# Side-chain swaps in a nanobody against a DUF1934 protein

The target is a DUF1934 domain-containing protein from Bacillota: MTQFIVLKDKISDQKIYEGEGTISFEGKEKKKIAFHDKQASYIYKLYKDHCEIISESEMKVCLSLYPCQKGAGTIETPFGVIDVTTQTQKYEISEYLIELAYTLSLQGDEQLFHFGLELIEKE

The starting binder is a nanobody: EVQLVESGGGLVQPGRSLTLSCAASGFTRKVVIMGWYRQAPGKQRELVAAITDVSTYYADSVKGRFTISRDNAKNSIYLQMNSLRPEDTALYYCAYLVIRDRLVYWGQGTQVTVSS

Computed backbone of the complex, before any changes:
């Protein structure tokens, strides 16, 4: 199944991606949203109580995000595989919007991320 | 505009030393990992050394001979290369990782040639 989707960086208010995405289901409670352009690919896996974000460009980022909890992840880089932790501040999942805000911690550094992923019905 | 400019390369005899420098400009976001790669003719790019706020990394082939260091005030890194060998001959690149940009920035390279 395909839908039009928009991924937006809510901190900079800039669109990261706008175009078609593939939506699939793995069981009754697992939804997968996949999309890509020339620079990167993105996968959102939505589970009952958490989600996983996988993005791949020059680096591969795999994050697990839990509402109001710490999560974990890895970043595969030219410098090796780096373990990271997450702390989710905003976690809103609906049929048409995935909005996530989280702090990502690695190597003594912390950075806030805030993304909105909109699922728009194809007309 | 982000720019990385390497310097300090040259032709040296085996057993001698060189110091490479990487000057960075145009970064508006935190650089989380900085490091040096090298590529010899006909070979794949190889990570030589890397540095973060809390750790350093060295390839096995250079441990004990090379030292990476940083100057955060200048957003610069250095590679002290001691006891150079002919197999260290390569084009050396600096690389800076910015997580927020989801990018690694690469320099153009500086040539190191170790020859009798």
């Amino acid at each position: 199944m395909t839908q039009f989707i928009v991924l937006k960086d809510k901190i900079s208010d800039q669109k990261i991606y706008e175009g078609e995405g593939t939506i699939s289901f793995e069981g009754k409670e697992k939804k997968k949203i996949a999309f890509h352009d020339k620079q990167a690919s993105y996968i959102y896996k939505l589970y009952k109580d958490h989600c996983e974000i996988i993005s791949e460009s020059e680096m591969k980022v795999c994050l697990s995000l839990y509402p109001c909890q710490k999560g974990a992840g890895t970043i595969e880089t030219p410098f090796g595989v780096i373990d990271v932790t997450t702390q989710t501040q905003k976690y809103e999942i609906s049929e048409y919007l995935i909005e996530l805000a989280y702090t990502l911690s690695l190597q003594g550094d912390e950075q806030l991320f805030h993304f909105g992923l909109e699922l728009i019905e194809k007309e | 505009e982000v720019q990385l400019v390497e310097s300090g390369g040259g032709l040296v005899q085996p057993g001698r030393s060189l110091t490479l420098s990487c000057a960075a400009s145009g970064f508006t976001r935190k650089v989380v990992i900085m490091g040096w790669y090298r590529q010899a003719p006909g070979k794949q790019r190889e990570l030589v050394a890397a540095i973060t706020d809390v750790s350093t990394y060295y390839a096995d082939s250079v441990k004990g001979r090379f030292t990476i260091s940083r100057d955060n005030a200048k957003n610069s890194i250095y590679l002290q290369m001691n006891s150079l060998r002919p197999e260290d001959t390569a084009l050396y690149y600096c690389a800076y990782l910015v997580i927020r940009d989801r990018l690694v920035y690469w320099g153009q390279g500086t040539q190191v040639t170790v020859s009798s």

The site on the target combines strands and loops. Its nonpolar residues include M59, P78, F79, I82, L106 and F113, and its polar or acidic ones include S55, E58, Q107 and D109. The nanobody meets it with all three binding loops (CDR1, CDR2 and CDR3) and part of its framework. Numbering runs sequentially along each chain, without an antibody scheme.

All structures and binding effects here come from computation, not measurement. Each mutant is made from the working design, the best sequence so far, and compared with it.

## 1. I99→W

What happens when the binder's CDR3 takes the swap I99→W?

Predicted binding is much weaker. I99 rests against target L106, a pairing of two aliphatic side chains. With tryptophan, the binder cannot be placed reliably, so its new contacts are unknown. The double ring may be too bulky for this spot. The working design keeps I99.

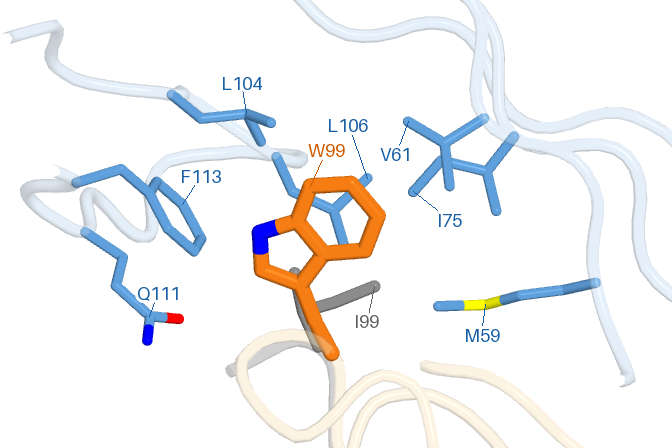
I99→W near target I75, L106 and Q111, with the old side chain gray, the new one orange and target residues blue. Dashes in these pictures mark polar contacts in a single prediction; the text goes by what most predictions agree on, which may be fewer bonds.

## 2. A95→F

How does the binder fare with A95→F, at the start of CDR3?

The swap is predicted to be strongly deleterious. The methyl group of A95 touches target F79, while the mutant has no dependable modelled arrangement. Two phenylalanines can stack, but where alanine already reaches the target there is probably little room for a ring. A95 stays.

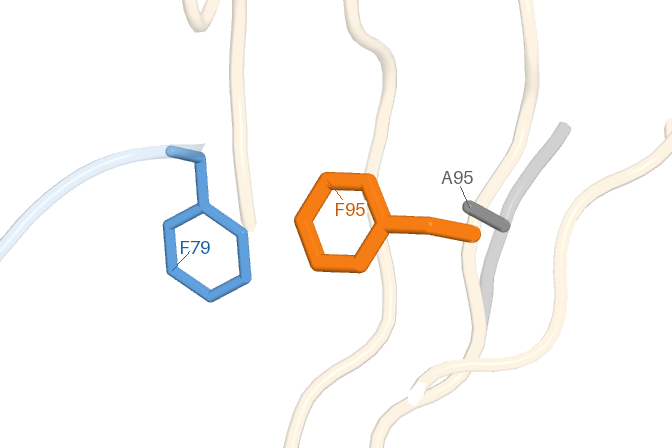
A95→F beside target F79.

## 3. T52→V

What does T52→V do in the binder's CDR2?

The predicted effect is negative. T52 lies against target Q107 and hydrogen-bonds to it. Valine has nearly the same shape, with a methyl in place of the hydroxyl. The mutant's placement is uncertain, but so close a comparison suggests that the hydroxyl matters. T52 is retained.

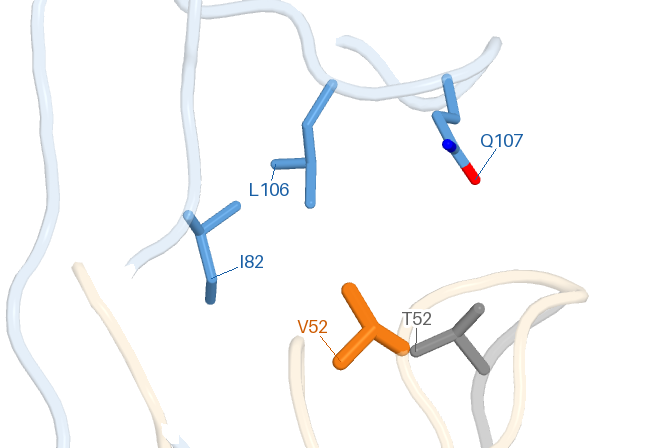
T52→V with target I82, L106 and Q107.

## 4. G35→P

What follows from G35→P, at the end of the binder's CDR1?

Predicted binding is weaker. G35 only grazes target F79, whereas proline packs against it, and binder K30 gains contact with target Q111. However, binder Y37 loses both its packing on target P78 and its hydrogen bond to that residue's backbone, and binder T52 stops packing on target Q107. These losses appear to outweigh the gains, so G35 stays.

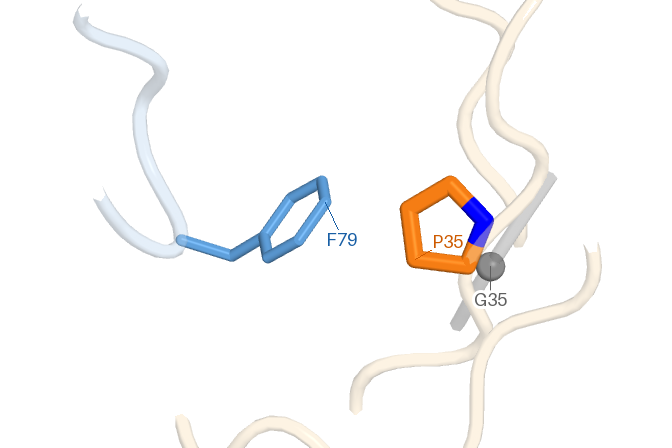
G35→P next to target F79.

## 5. R102→G

How does R102→G in CDR3 affect the binder?

The predicted effect is strongly negative. R102 hydrogen-bonds to target S55 and, through its own backbone, to target S57. No trustworthy complex emerges with glycine. Removing the side chain takes away a long polar reach and may also loosen the loop. The working design keeps R102.

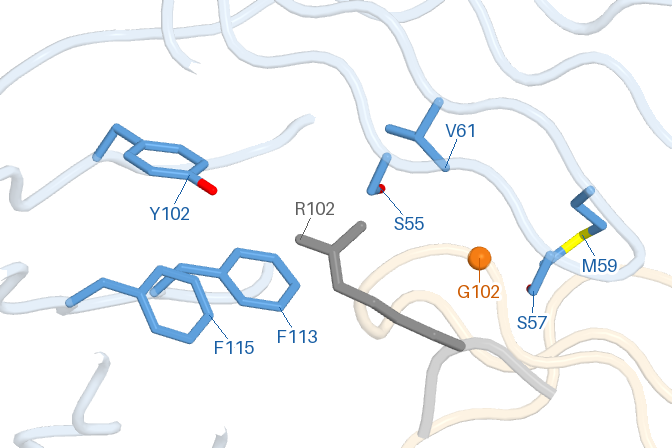
R102→G near target S55, S57, V61 and Y102.

## 6. R100→L

What is the effect of R100→L, in the same binder loop?

This swap is predicted to be highly deleterious. R100 hydrogen-bonds to the backbone of target L112 and leans on target F113. The mutant's contacts cannot be assigned with confidence. Leucine offers nonpolar surface, but it is shorter and lacks arginine's charged, hydrogen-bonding tip, which may account for the loss. R100 stays.

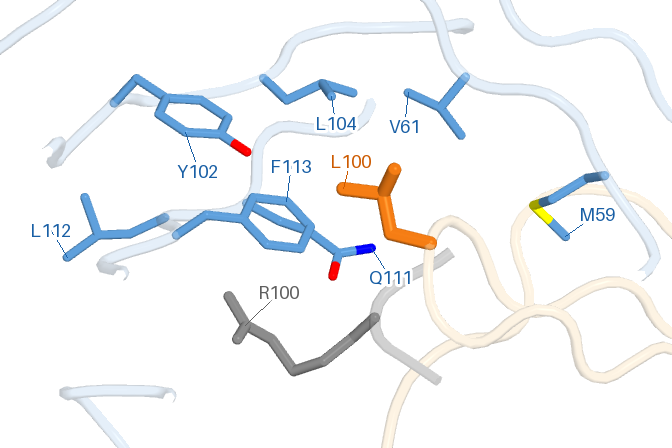
R100→L, laid onto the working design's pose, near target Q111, L112 and F113.

## 7. R100→F

What does an aromatic ring do at that position, in R100→F?

Predicted binding is again much weaker. A ring could in principle pair with target F113, which arginine touches, but the modelling settles on no clear complex. Nonpolar bulk seems a poor substitute for a long, charged side chain, and the swap is dropped.

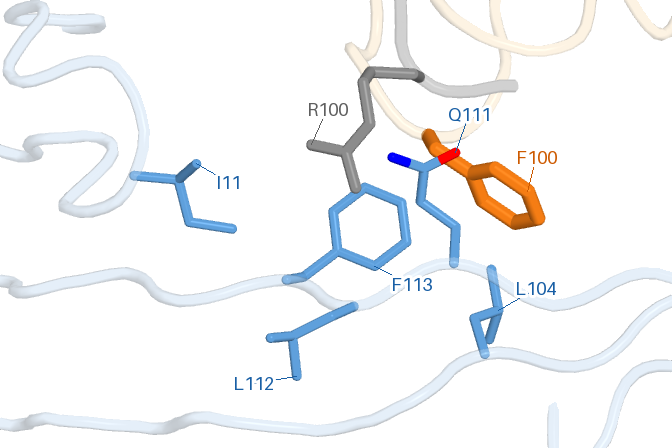
R100→F with target I11, L112 and F113.

## 8. R100→N

How does a polar amide compare, in R100→N?

Here too the predicted effect is large and negative. Asparagine can donate a hydrogen bond, as arginine does to target L112, but it is short and neutral. Its placement is unresolved. Together, the three swaps suggest that the position needs arginine's reach, its charge or both. R100 is kept.

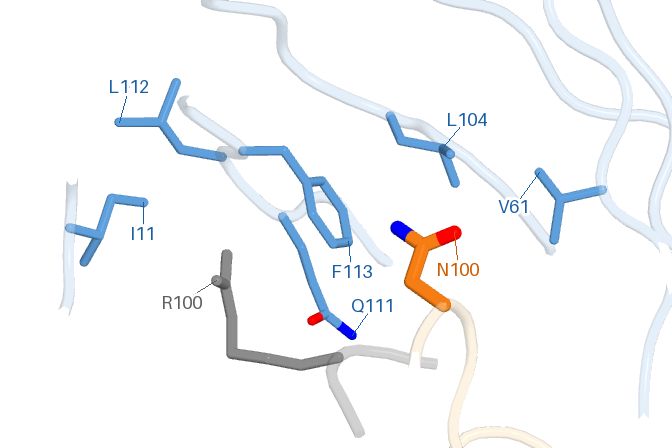
R100→N, superimposed on the working design's pose, near target Q111, L112 and F113.

## 9. A95→Y

What happens with A95→Y in the binder's CDR3?

Predicted binding is far weaker. Alanine's contact with target F79 gives way to a complex too uncertain to interpret. Tyrosine fares as phenylalanine does despite its hydroxyl, which points to ring size as the shared problem. The starting sequence remains the working design.

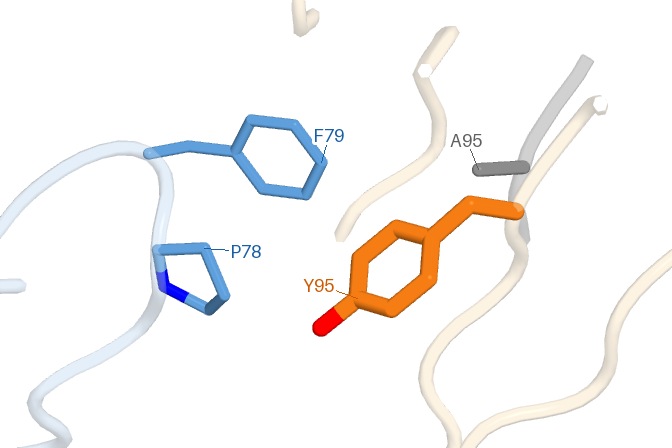
A95→Y beside target P78 and F79.

## 10. D53→K

What comes of reversing a charge in the binder's CDR2 with D53→K?

The swap is predicted to be beneficial. D53 scarcely reaches target Q107, while lysine lies against target G108. Its length probably helps it meet this loop, and a positive charge may suit the neighbourhood of target D109 better than a negative one, although no salt bridge from K53 is modelled. K53 enters the working design.

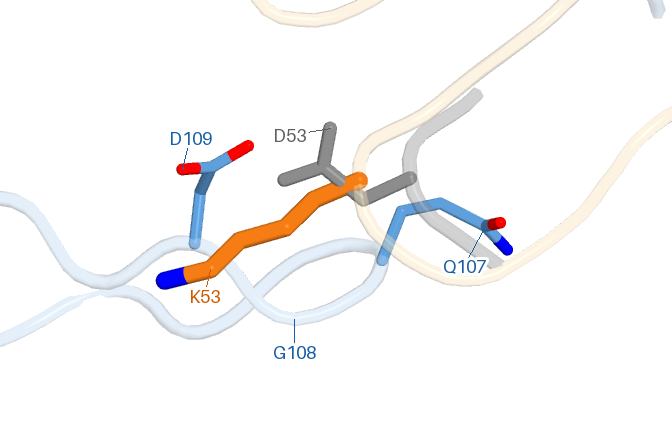
D53→K with target Q107, G108 and D109.

## 11. L97→F

How does the working design respond to L97→F in CDR3?

The predicted effect is negative. L97 touches target M59, T77 and F79. Phenylalanine keeps M59 but trades the other two for target I75, and the binder shifts. New contacts appear, including a hydrogen bond from the backbone of binder K30 to target Q111. Yet binder Y37 loses its hold on target P78, and binder T52 its packing on target Q107, as with G35→P. The larger ring seems to unseat its surroundings, so L97 stays.

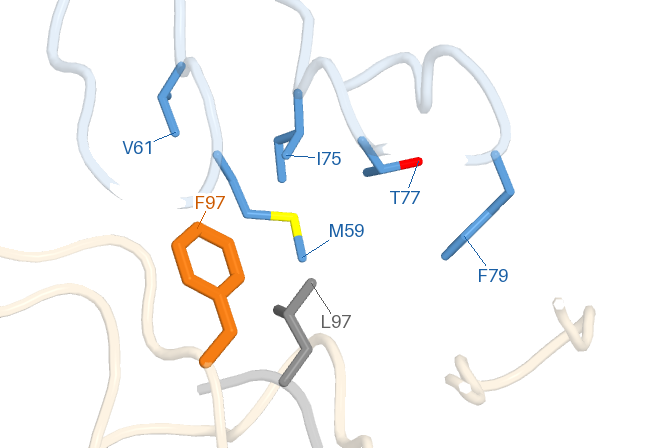
L97→F among target M59, I75, T77 and F79.

## 12. V32→N

What does V32→N change in the binder's CDR1?

Predicted binding is stronger. Valine makes a nonpolar contact with target L106, whereas asparagine hydrogen-bonds to target D109. The position lies within reach of both kinds of surface, and an amide donating to the carboxylate appears to be the better match. N32 is carried forward with K53.

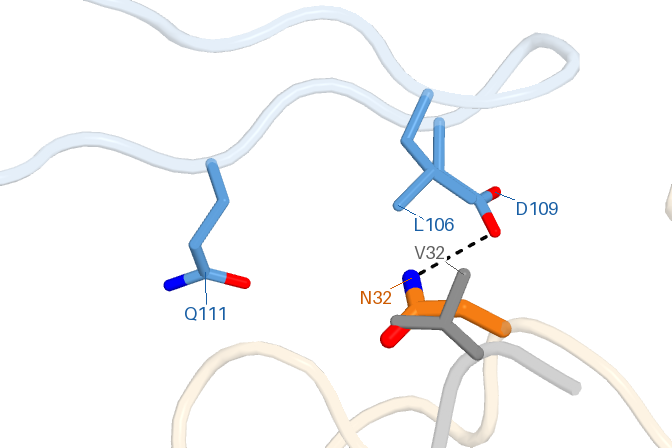
V32→N near target L106, D109 and Q111.

## 13. L103→K

What is the result of L103→K in the binder's CDR3?

The predicted effect is positive. Leucine only brushes target E58 and M59. Lysine forms a salt bridge with E58, and the neighbouring binder residue R102 gains packing on target V61. The benefit plausibly comes from giving an acidic loop residue a charged partner at little cost in packing. K103 joins N32 and K53 in the working design.

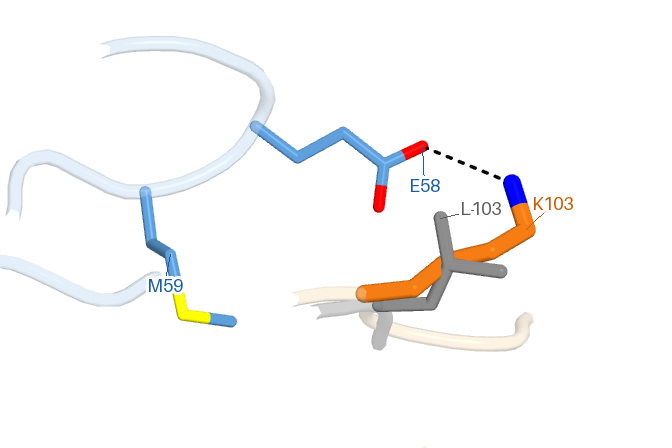
L103→K beside target E58 and M59.

## 14. I33→W

How does I33→W in the binder's CDR1 turn out?

It is predicted to be strongly deleterious. In the working design, I33 nestles against target F79, I82 and L106. Tryptophan keeps the first two but touches target Q107 instead of L106. Despite some gains elsewhere, binder K53 leaves target G108, binder I99 leaves target Q111, and binder R100 loses the salt bridge it now makes with target D9. The large ring probably disturbs the fit well beyond its own position. I33 stays.

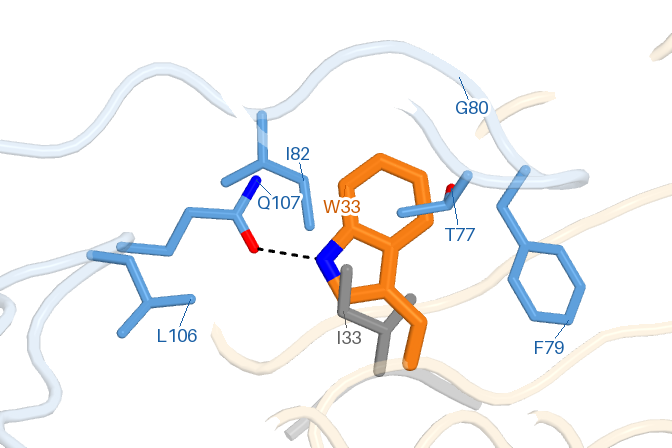
I33→W with target F79, I82, L106 and Q107.

## 15. I33→Y

What about I33→Y at the same position?

Predicted binding is much weaker. Tyrosine also keeps target F79 and I82 and gives up L106. It hydrogen-bonds to target Q107, but binder T52 loses its contacts there, and binder N32 switches its hydrogen bond from target D109 to Q111. Both aromatic swaps suggest that a compact aliphatic side chain fits this patch better. I33 is retained.

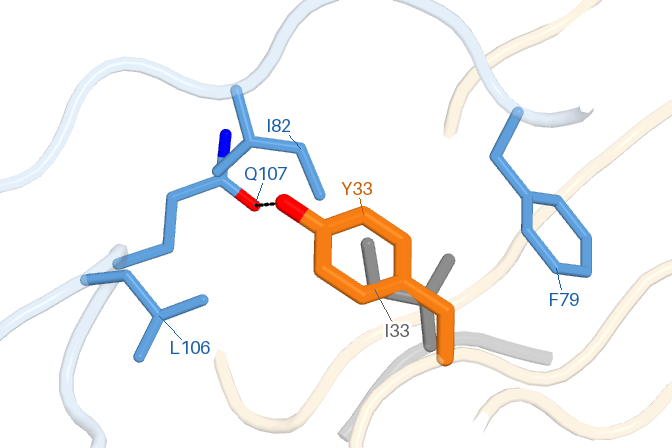
I33→Y among target F79, I82, L106 and Q107.

## 16. K53→G

What happens when the binder's CDR2 takes K53→G?

The predicted effect is strongly negative. Lysine's packing on target G108 disappears, and glycine makes only glancing contact with target D109. A few contacts form elsewhere, but binder N32 loses its hydrogen bond to target D109, and binder I33 and I99 part from target L106 and Q111, respectively. Since lysine outranks both aspartate and glycine, its side chain probably contributes something beyond the removal of an acid. K53 stays.

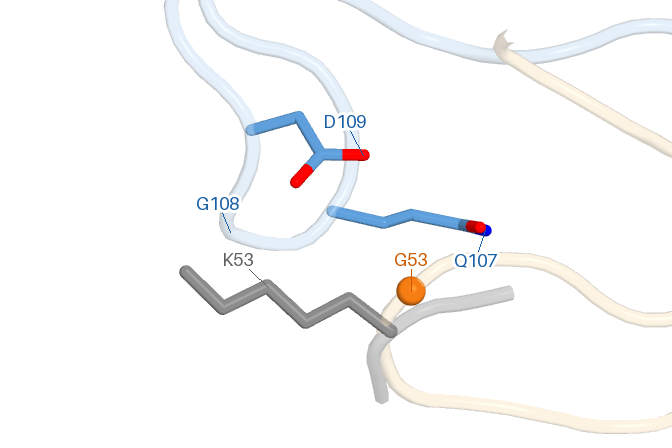
K53→G near target Q107, G108 and D109.

## What this target wants from a binder

The best design overall carries V32→N + D53→K + L103→K. Its interface is modelled with confidence, and its predicted binding is much stronger than that of the start.

Its sequence is: EVQLVESGGGLVQPGRSLTLSCAASGFTRKVNIMGWYRQAPGKQRELVAAITKVSTYYADSVKGRFTISRDNAKNSIYLQMNSLRPEDTALYYCAYLVIRDRKVYWGQGTQVTVSS

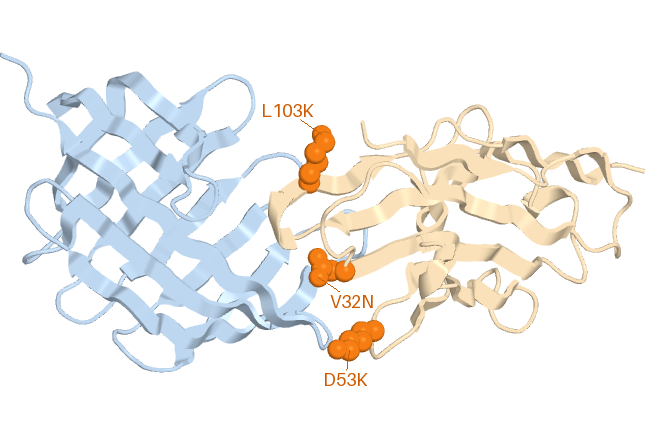
The final complex, with the target pale blue, the binder pale orange and the side chains from V32→N + D53→K + L103→K as orange spheres.

The predictions favor compact nonpolar side chains over the target's hydrophobic patch. Binder I33 covers target F79, I82 and L106, binder A95 and L97 also meet F79, and binder I99 reaches target I75 and L106. Alongside them, binder Y37 holds target P78, a contact lost in two mutants with weaker predicted binding.

Around that patch, they favor polar and positive partners. Long basic side chains at binder K30, R100 and K103 pair with target D109, D9 and E58, respectively, though K30 itself is never varied. Binder K53 lies on target G108. Hydrogen bonds link the amide of binder N32 to target D109, binder T52 to target Q107, and binder R102 to target S55 and Y102.

On the binder, the predictions disfavor aromatic rings at 33, 95, 97 and 99, proline at 35, loss of the hydroxyl at 52, glycine at 53 or 102, and shorter, uncharged replacements for R100. A new contact tends to be favored only when the surrounding ones survive.